# Fitting an antibody to a thioredoxin family protein

The target is a thioredoxin family protein from Bacillaceae, possibly just one domain of it. The site spans the edge of its β-sheet, neighbouring loops and both chain ends, mixing hydrophobic side chains, exposed backbone and charged groups.

Target sequence: MIIKVLGDDMRQCHHLEENINAAVEQAGVAAVVERLNEEEDILKYEVKSTPAVVIDDQVVSSGKLLTVKELKDLF

Starting antibody Fv: VH: QVQLVQSGAEVKKPGASVKVSCETSGYTGTRYFISWVRQAPGHGLEWMGWIYVLSGITNYAQKLQGRVTMTTDTSTSTAYMELRSLRSDDTAVYYCARTSNPYLAMVYWGQGTLVTVSS VL: DIQMTQSPSSVSASVGDRVTITCRASQGVRRYLAWFQHKPGKAPKLLIYAASKLASGVPSRFSGSGSGTDFTLTISSLQPEDFATYYCQQTHFARFTFGQGTRLEIK

Folding the sequences together gives this model.
Amino acid sequence: MIIKVLGDDMRQCHHLEENINAAVEQAGVAAVVERLNEEEDILKYEVKSTPAVVIDDQVVSSGKLLTVKELKDLF
Amino acid sequence: QVQLVQSGAEVKKPGASVKVSCETSGYTGTRYFISWVRQAPGHGLEWMGWIYVLSGITNYAQKLQGRVTMTTDTSTSTAYMELRSLRSDDTAVYYCARTSNPYLAMVYWGQGTLVTVSS
Amino acid sequence: DIQMTQSPSSVSASVGDRVTITCRASQGVRRYLAWFQHKPGKAPKLLIYAASKLASGVPSRFSGSGSGTDFTLTISSLQPEDFATYYCQQTHFARFTFGQGTRLEIK
Repeated sequence: MIIKVLGDDMRQCHHLEENINAAVEQAGVAAVVERLNEEEDILKYEVKSTPAVVIDDQVVSSGKLLTVKELKDLF
Repeated sequence: QVQLVQSGAEVKKPGASVKVSCETSGYTGTRYFISWVRQAPGHGLEWMGWIYVLSGITNYAQKLQGRVTMTTDTSTSTAYMELRSLRSDDTAVYYCARTSNPYLAMVYWGQGTLVTVSS
Repeated sequence: DIQMTQSPSSVSASVGDRVTITCRASQGVRRYLAWFQHKPGKAPKLLIYAASKLASGVPSRFSGSGSGTDFTLTISSLQPEDFATYYCQQTHFARFTFGQGTRLEIK
């Protein structure tokens, strides 16, 4: 799966990325994580708010700092 | 158009190593995976591992841990699979395959490389 | 590692028949399931990805369905060129796994 973290807030996106990496490891899923912080790239997904998580081109979360447990449930 | 071209057939003795190359053309990025898949005579397809070309992160089949190393050289767009401590049951056709986003499907395949391990 | 179990192990059918092959995952793989056709002396060919999406250039007589643990590949009207071995593969977990294969023989 390709996991994209959308947002321009470095602290929030970093925290979310840490949770995603932990969730990927714990769940043992095949994933790579990309950060998208450019407005042009973020608007492509038509998210309501950031930070947002996109898995394989589908928005799965918007405006929420997902926990490791919540992320594993999305995997 | 993406093409994967593999190195030629090899004959090895038990205990030796083999290194198969897979050169990618028709694409210049690095955001993709190369998987290695083999098929021994009379057996099904066996996934060996993948490497994510951009980061060099690898994952190997559990039974091959410690015997296999997958690498890339981005300057030549070439992936490598090295299998060490060869046994006769490592005789197989070895394929490289490029995964496509999303879902990591193996869309593009090399032509295969026969590796024969015999005493 | 996740086990992928195909059924049947082999099938013999006539041209024009409808053929169904099943694949069961030992754990849920969502829709990260692909089907391949493999003929002797050739590289495997992707038929279906994401459980049900037809790969480019694949005839529409091939279809896939399922999610989670239970998946099917269907050939709606068997053709002579469909003689091959068919494999499912999961790509959800970090270590990919193939099914053991289903050999399709044309009568």

Numbering runs sequentially along each chain. Antibody residues are marked VH or VL; all others belong to the target. Every structure and every effect on binding here comes from computation, not experiment.

At the start, VH faces I2, V32, E34 and D56, while VL meets M1, D56, the G28–A30 loop and the C-terminus. Each mutant is made from, and compared with, the best design so far.

## VL F96P

VL F96, in CDR-L3, rests against A30. What happens with proline in its place?

Prediction: The mutant is predicted to bind worse. Proline makes no lasting target contact, and VL H92 loses V29, although VH Y52 gains E34. The larger ring is probably needed to reach the tiny A30 side chain. The change is dropped.

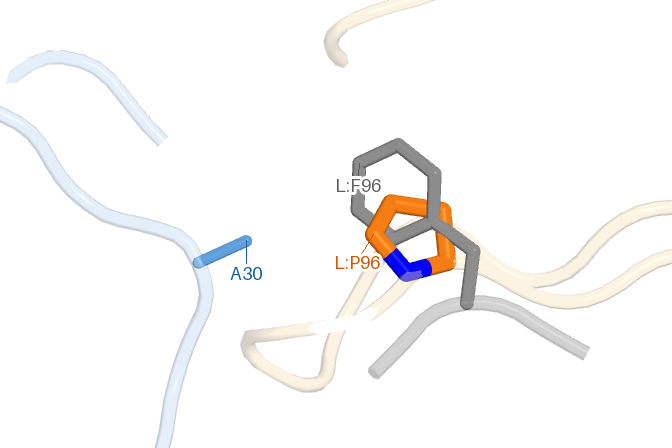
VL F96P beside A30, with the old side chain gray, the new one orange and target residues blue. In every panel, a dashed line is a polar contact in that particular model; the text goes by what most predictions agree on, which may be fewer bonds.

## VL R30P + A94R + F96M

VL R30, in CDR-L1, lies against F75 and hydrogen-bonds to the backbone of D73 and F75. VL A94 forms a backbone hydrogen bond with G28, and VL F96 contacts A30. How does replacing all three fare?

Prediction: Predicted binding is reduced. VL R94 keeps the backbone bond and adds a salt bridge to E25, but VL P30 only grazes F75 and VL M96 only grazes A30. These losses may outweigh the new charge pair, though the changes cannot be judged separately. None is kept.

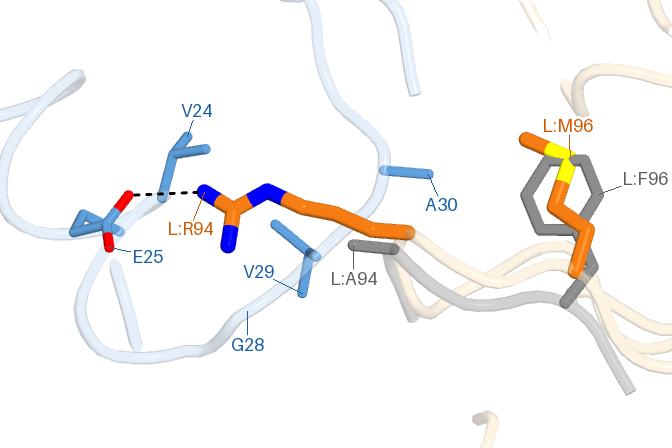
VL A94R + F96M near E25, G28 and A30.

## VH L104F

VH L104, in CDR-H3, makes only glancing contact with M1 and A30. What does an aromatic ring do here?

Prediction: Predicted binding is essentially unchanged. The ring settles against A30, and VH P102 gains contact with I2 and a backbone bond to M1. Meanwhile VL R30 loses its bond to D73 and VL H92 loses V29, so gains and losses may cancel. Leucine stays.

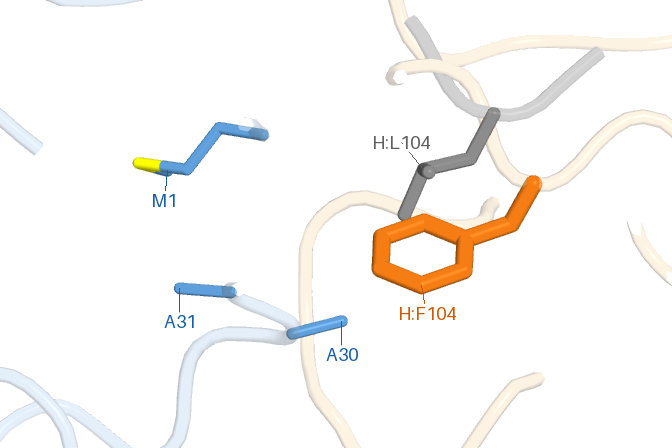
VH L104F with M1, A30 and A31.

## VH F33Y + L104F + VL R30F

VH F33, in CDR-H1, sits against V32, VH L104 brushes M1 and A30, and VL R30 bonds to the target's C-terminal backbone. What follows from these three aromatic replacements?

Prediction: The combination is predicted to impair binding greatly, and no reliable bound arrangement emerges. VH L104F alone was neutral, which casts suspicion on the other two. Phenylalanine cannot donate arginine's hydrogen bonds, and tyrosine may push a hydroxyl into a hydrophobic contact. The mutant is discarded.

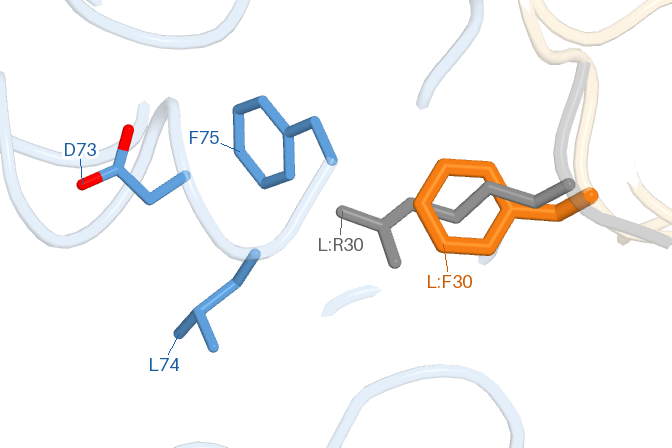
VL R30F near D73, L74 and F75.

## VL F93P

VL F93 skims the target from A27 to A30. How does proline fare at this CDR-L3 position?

Prediction: The mutant is predicted to bind far worse, with no dependable docking position. Such light contacts hardly explain the loss. More likely, proline distorts the backbone between VL H92 and VL A94, both of which hydrogen-bond to the target through their main chains. Phenylalanine stays.

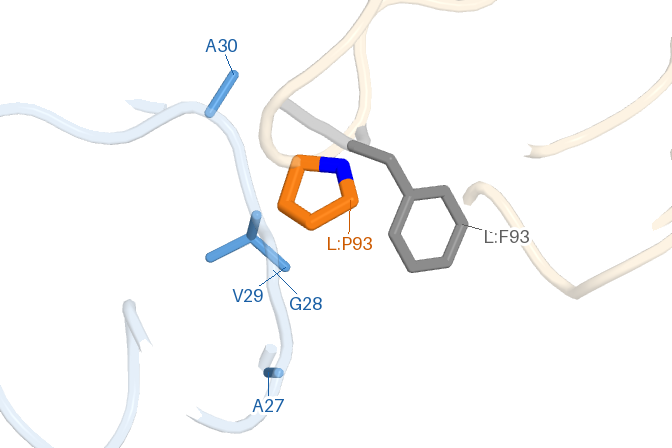
VL F93P, overlaid on the earlier design's pose, with A27 through A30.

## VL F96K

The ring of VL F96 lies against the methyl group of A30. What is the effect of a long, charged lysine?

Prediction: Predicted binding is sharply reduced, and the complex cannot be modelled with confidence. A30 offers no partner for a charge, so lysine probably gives up a hydrophobic contact and is costly to bury. It is not kept.

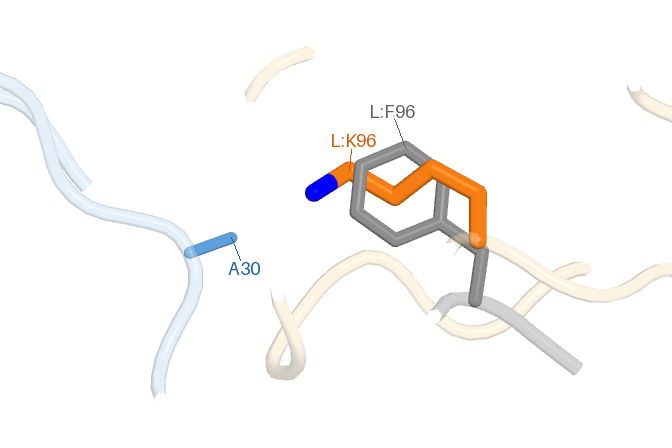
VL F96K next to A30.

## VL A94M

VL A94 holds G28 through a bond between their backbones. Does a longer hydrophobic side chain matter?

Prediction: Predicted binding stays about the same. Methionine preserves the bond and adds contact with G28, but glycine has no side chain and probably offers little surface to bury. Alanine is retained.

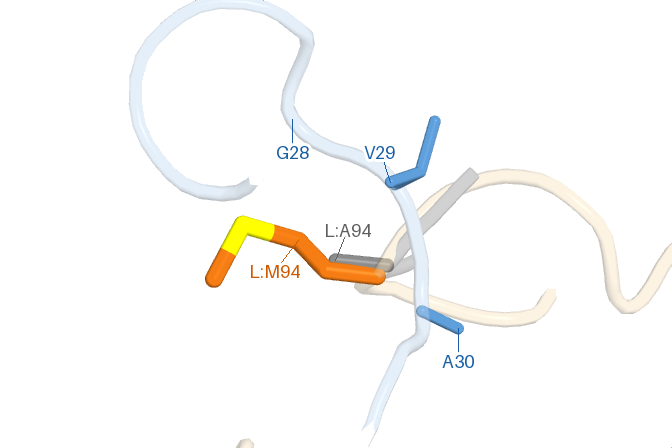
VL A94M alongside G28, V29 and A30.

## VL F93I + A94N + F96M

In CDR-L3, VL F93 skims A27–A30, VL A94 bonds to G28, and VL F96 meets A30. How does the loop respond to three changes?

Prediction: This mutant is predicted to bind worse, despite new contacts. VL I93 presses against G28 and V29, VL N94 adds a bond to the V29 backbone and contact with A30, and VH W50 reaches V32. However, VL M96 hardly meets A30, and VL H92 loses V29. Removing the VL F96 ring is a plausible cause, though it is not isolated here. All three are dropped.

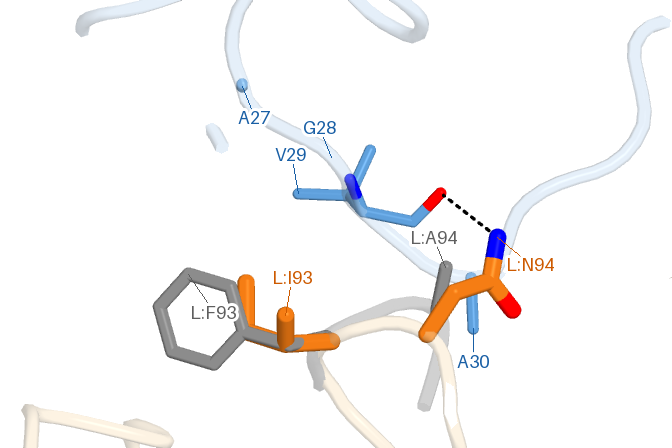
VL F93I + A94N beside A27 through A30.

## VL H92Y

VL H92 touches V29 and forms a backbone hydrogen bond with A30. What does tyrosine do in this position?

Prediction: The change is predicted to improve binding. Tyrosine keeps both interactions and also reaches M1 and F75. Its larger ring appears to cover the hydrophobic patch formed by V29 and the two chain ends. VL R30 gives up its D73 bond and its close fit against F75, evidently an affordable cost. VL Y92 is carried forward.

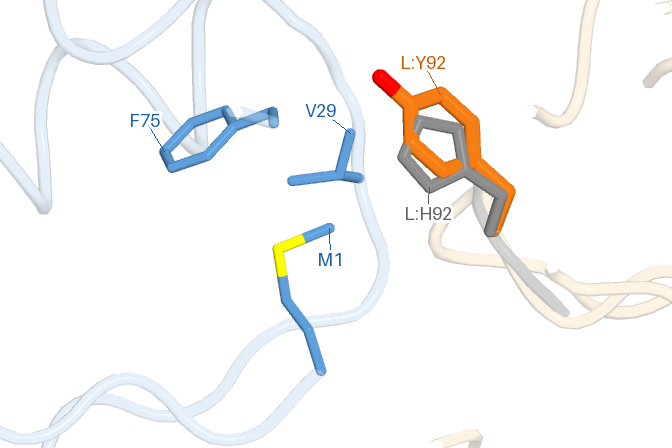
VL H92Y among M1, V29 and F75.

## VL Y92N

VL Y92 now contacts M1, V29 and F75, with its backbone bonded to A30. How does a small polar side chain compare?

Prediction: Predicted binding is greatly reduced. The backbone bond survives, but all three hydrophobic contacts vanish, as does the bond from VL R30 to F75. The order of tyrosine, histidine, then asparagine suggests that covering this patch matters. Tyrosine stays.

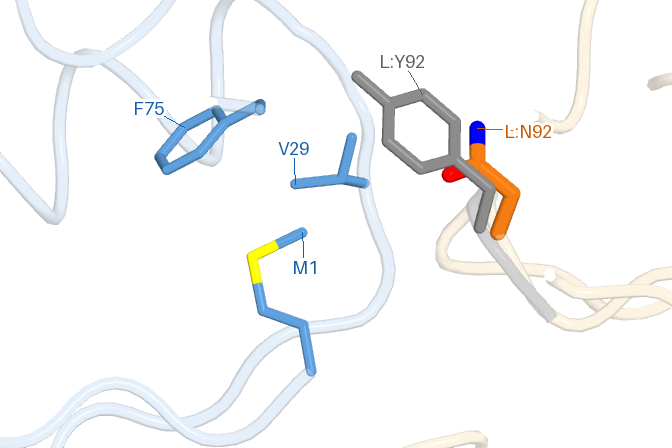
VL Y92N facing M1, V29 and F75.

## VH F33I + N101R + P102Y

VH F33 lies against V32. In CDR-H3, VH N101 now only brushes I2, and VH P102 rests on D56. What do these three replacements bring?

Prediction: The mutant is predicted to bind better. VH I33 maintains the V32 contact, while VH Y102 just reaches D57. VH R101 lays its long chain against I2 and forms a salt bridge with E34, despite the nearby positive charge of K4. Arginine suits this mix of hydrophobic and acidic surface, but no single change can be credited from this mutant. All three are carried forward.

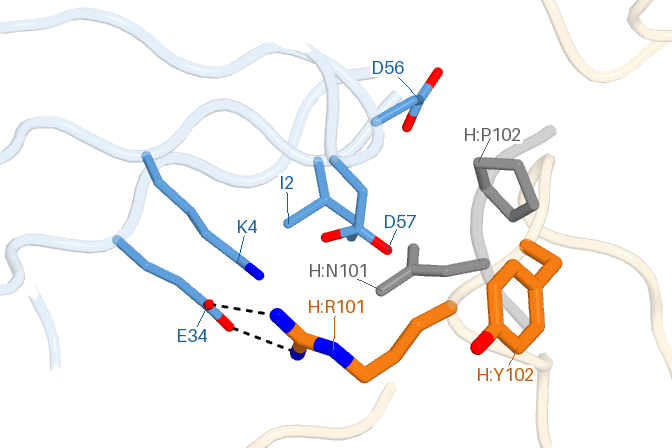
VH N101R + P102Y near I2, K4, E34, D56 and D57.

## VH L104F

With CDR-H3 altered, VH L104 now sits against A30. How does phenylalanine fare in this setting?

Prediction: Here it is predicted to improve binding. The ring covers both A30 and A31, VH R101 fits more closely against V32 and E34, and VH Y102 gains I2. The same change was neutral earlier, so its value seems to depend on the surrounding residues, which it may help to position. VH F104 is carried forward.

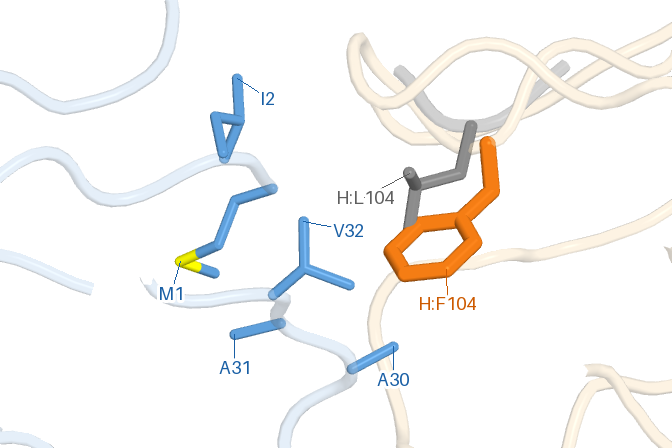
VH L104F with M1, I2, A30, A31 and V32.

## VL A94S

VL A94 still makes its backbone bond to G28. Does adding a hydroxyl matter?

Prediction: Predicted binding is effectively unchanged. Serine keeps the bond, while VH Y52 loses a contact with E34. Together with the methionine result, this suggests that the backbone does the work at this position. Alanine stays.

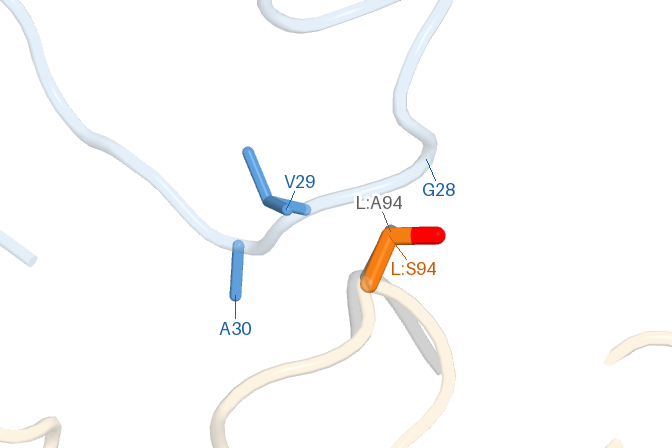
VL A94S beside G28, V29 and A30.

## VH Y102F + Y103R + VL R30Q

VH Y102 contacts I2, D56 and D57 and hydrogen-bonds to K4 and D57. VH Y103 leans on D56, and VL R30 bonds to the F75 backbone. What happens when all three are exchanged?

Prediction: The mutant is predicted to bind much worse. VH R103 forms a salt bridge with D56, but VH F102 has no stable target contact, VL Q30 only grazes F75, and VH R101 loosens against V32 and E34. The missing hydroxyl at VH 102 may have anchored the loop, though any of the changes could contribute. None is kept.

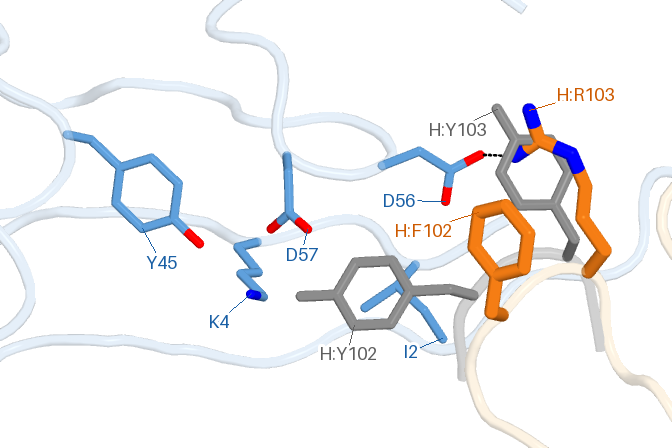
VH Y102F + Y103R near I2, K4, Y45, D56 and D57.

## VH W50Y + VL F93Y + F96V

VH W50, in CDR-H2, rests against V32. VL F93 skims A27–A30, and VL F96 contacts A30. How does this combination fare?

Prediction: It is predicted to impair binding severely. VL Y93 skims the same residues as before, but VH Y50 only brushes A30 and A31, and VL V96 makes no lasting contact. VH F104 gains M1 and I2, while VH R101 loses its close fit to I2, V32 and E34. Shrinking two large side chains together probably lets the interface shift. The mutant is discarded.

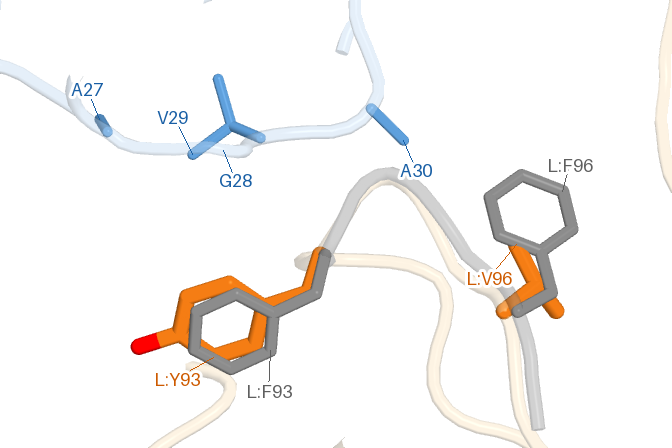
VL F93Y + F96V alongside A27 through A30.

## VH R101Q

VH R101 stretches across I2, V32 and E34, pairing with E34 while lying close to K4. What is the effect of neutral glutamine?

Prediction: Predicted binding is reduced. Glutamine retains only I2, VH Y52 loses contact with E34, and VH Y102 loses I2 and its bond to K4. Arginine's reach and salt bridge seem to outweigh any repulsion from K4, so it stays.

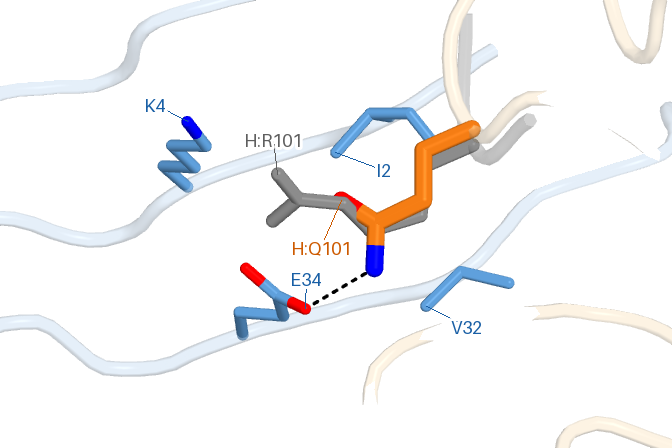
VH R101Q among I2, K4, V32 and E34.

## The resulting design

The best design overall carries VH F33I + N101R + P102Y + L104F + VL H92Y. It is predicted to bind far better than the starting antibody, with a confidently modelled interface.

Final sequences: VH: QVQLVQSGAEVKKPGASVKVSCETSGYTGTRYIISWVRQAPGHGLEWMGWIYVLSGITNYAQKLQGRVTMTTDTSTSTAYMELRSLRSDDTAVYYCARTSRYYFAMVYWGQGTLVTVSS VL: DIQMTQSPSSVSASVGDRVTITCRASQGVRRYLAWFQHKPGKAPKLLIYAASKLASGVPSRFSGSGSGTDFTLTISSLQPEDFATYYCQQTYFARFTFGQGTRLEIK

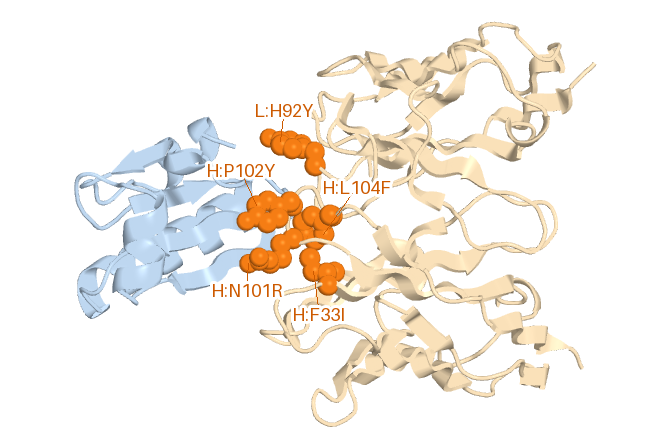
The whole final complex, with the target pale blue, the antibody pale orange and side chains that differ from the start as orange spheres.

## What this target wants

The predictions favor aromatic rings over the target's hydrophobic surface: tyrosine at VL 92 for M1, V29 and F75, phenylalanine at VL 96 for A30, and, in the altered setting, phenylalanine at VH 104 for A30 and A31. VH I33, W50 and Y52 surround V32, though their individual contributions are untested.

At the charged end of the site, they favor arginine at VH 101, which joins VH R31 in pairing with E34. Tyrosine at VH 102 appears to suit K4 and D57, although it was only changed in combinations. VH Y103 and VL Y32 meet D56, and VL R30 holds the F75 backbone.

CDR-L3 bonds to G28 and A30 through its backbone, and VL 94 accepts alanine, serine or methionine about equally. The predictions argue against proline at VL 93, proline or lysine at VL 96, a small polar residue at VL 92, and trading established contacts for a new salt bridge.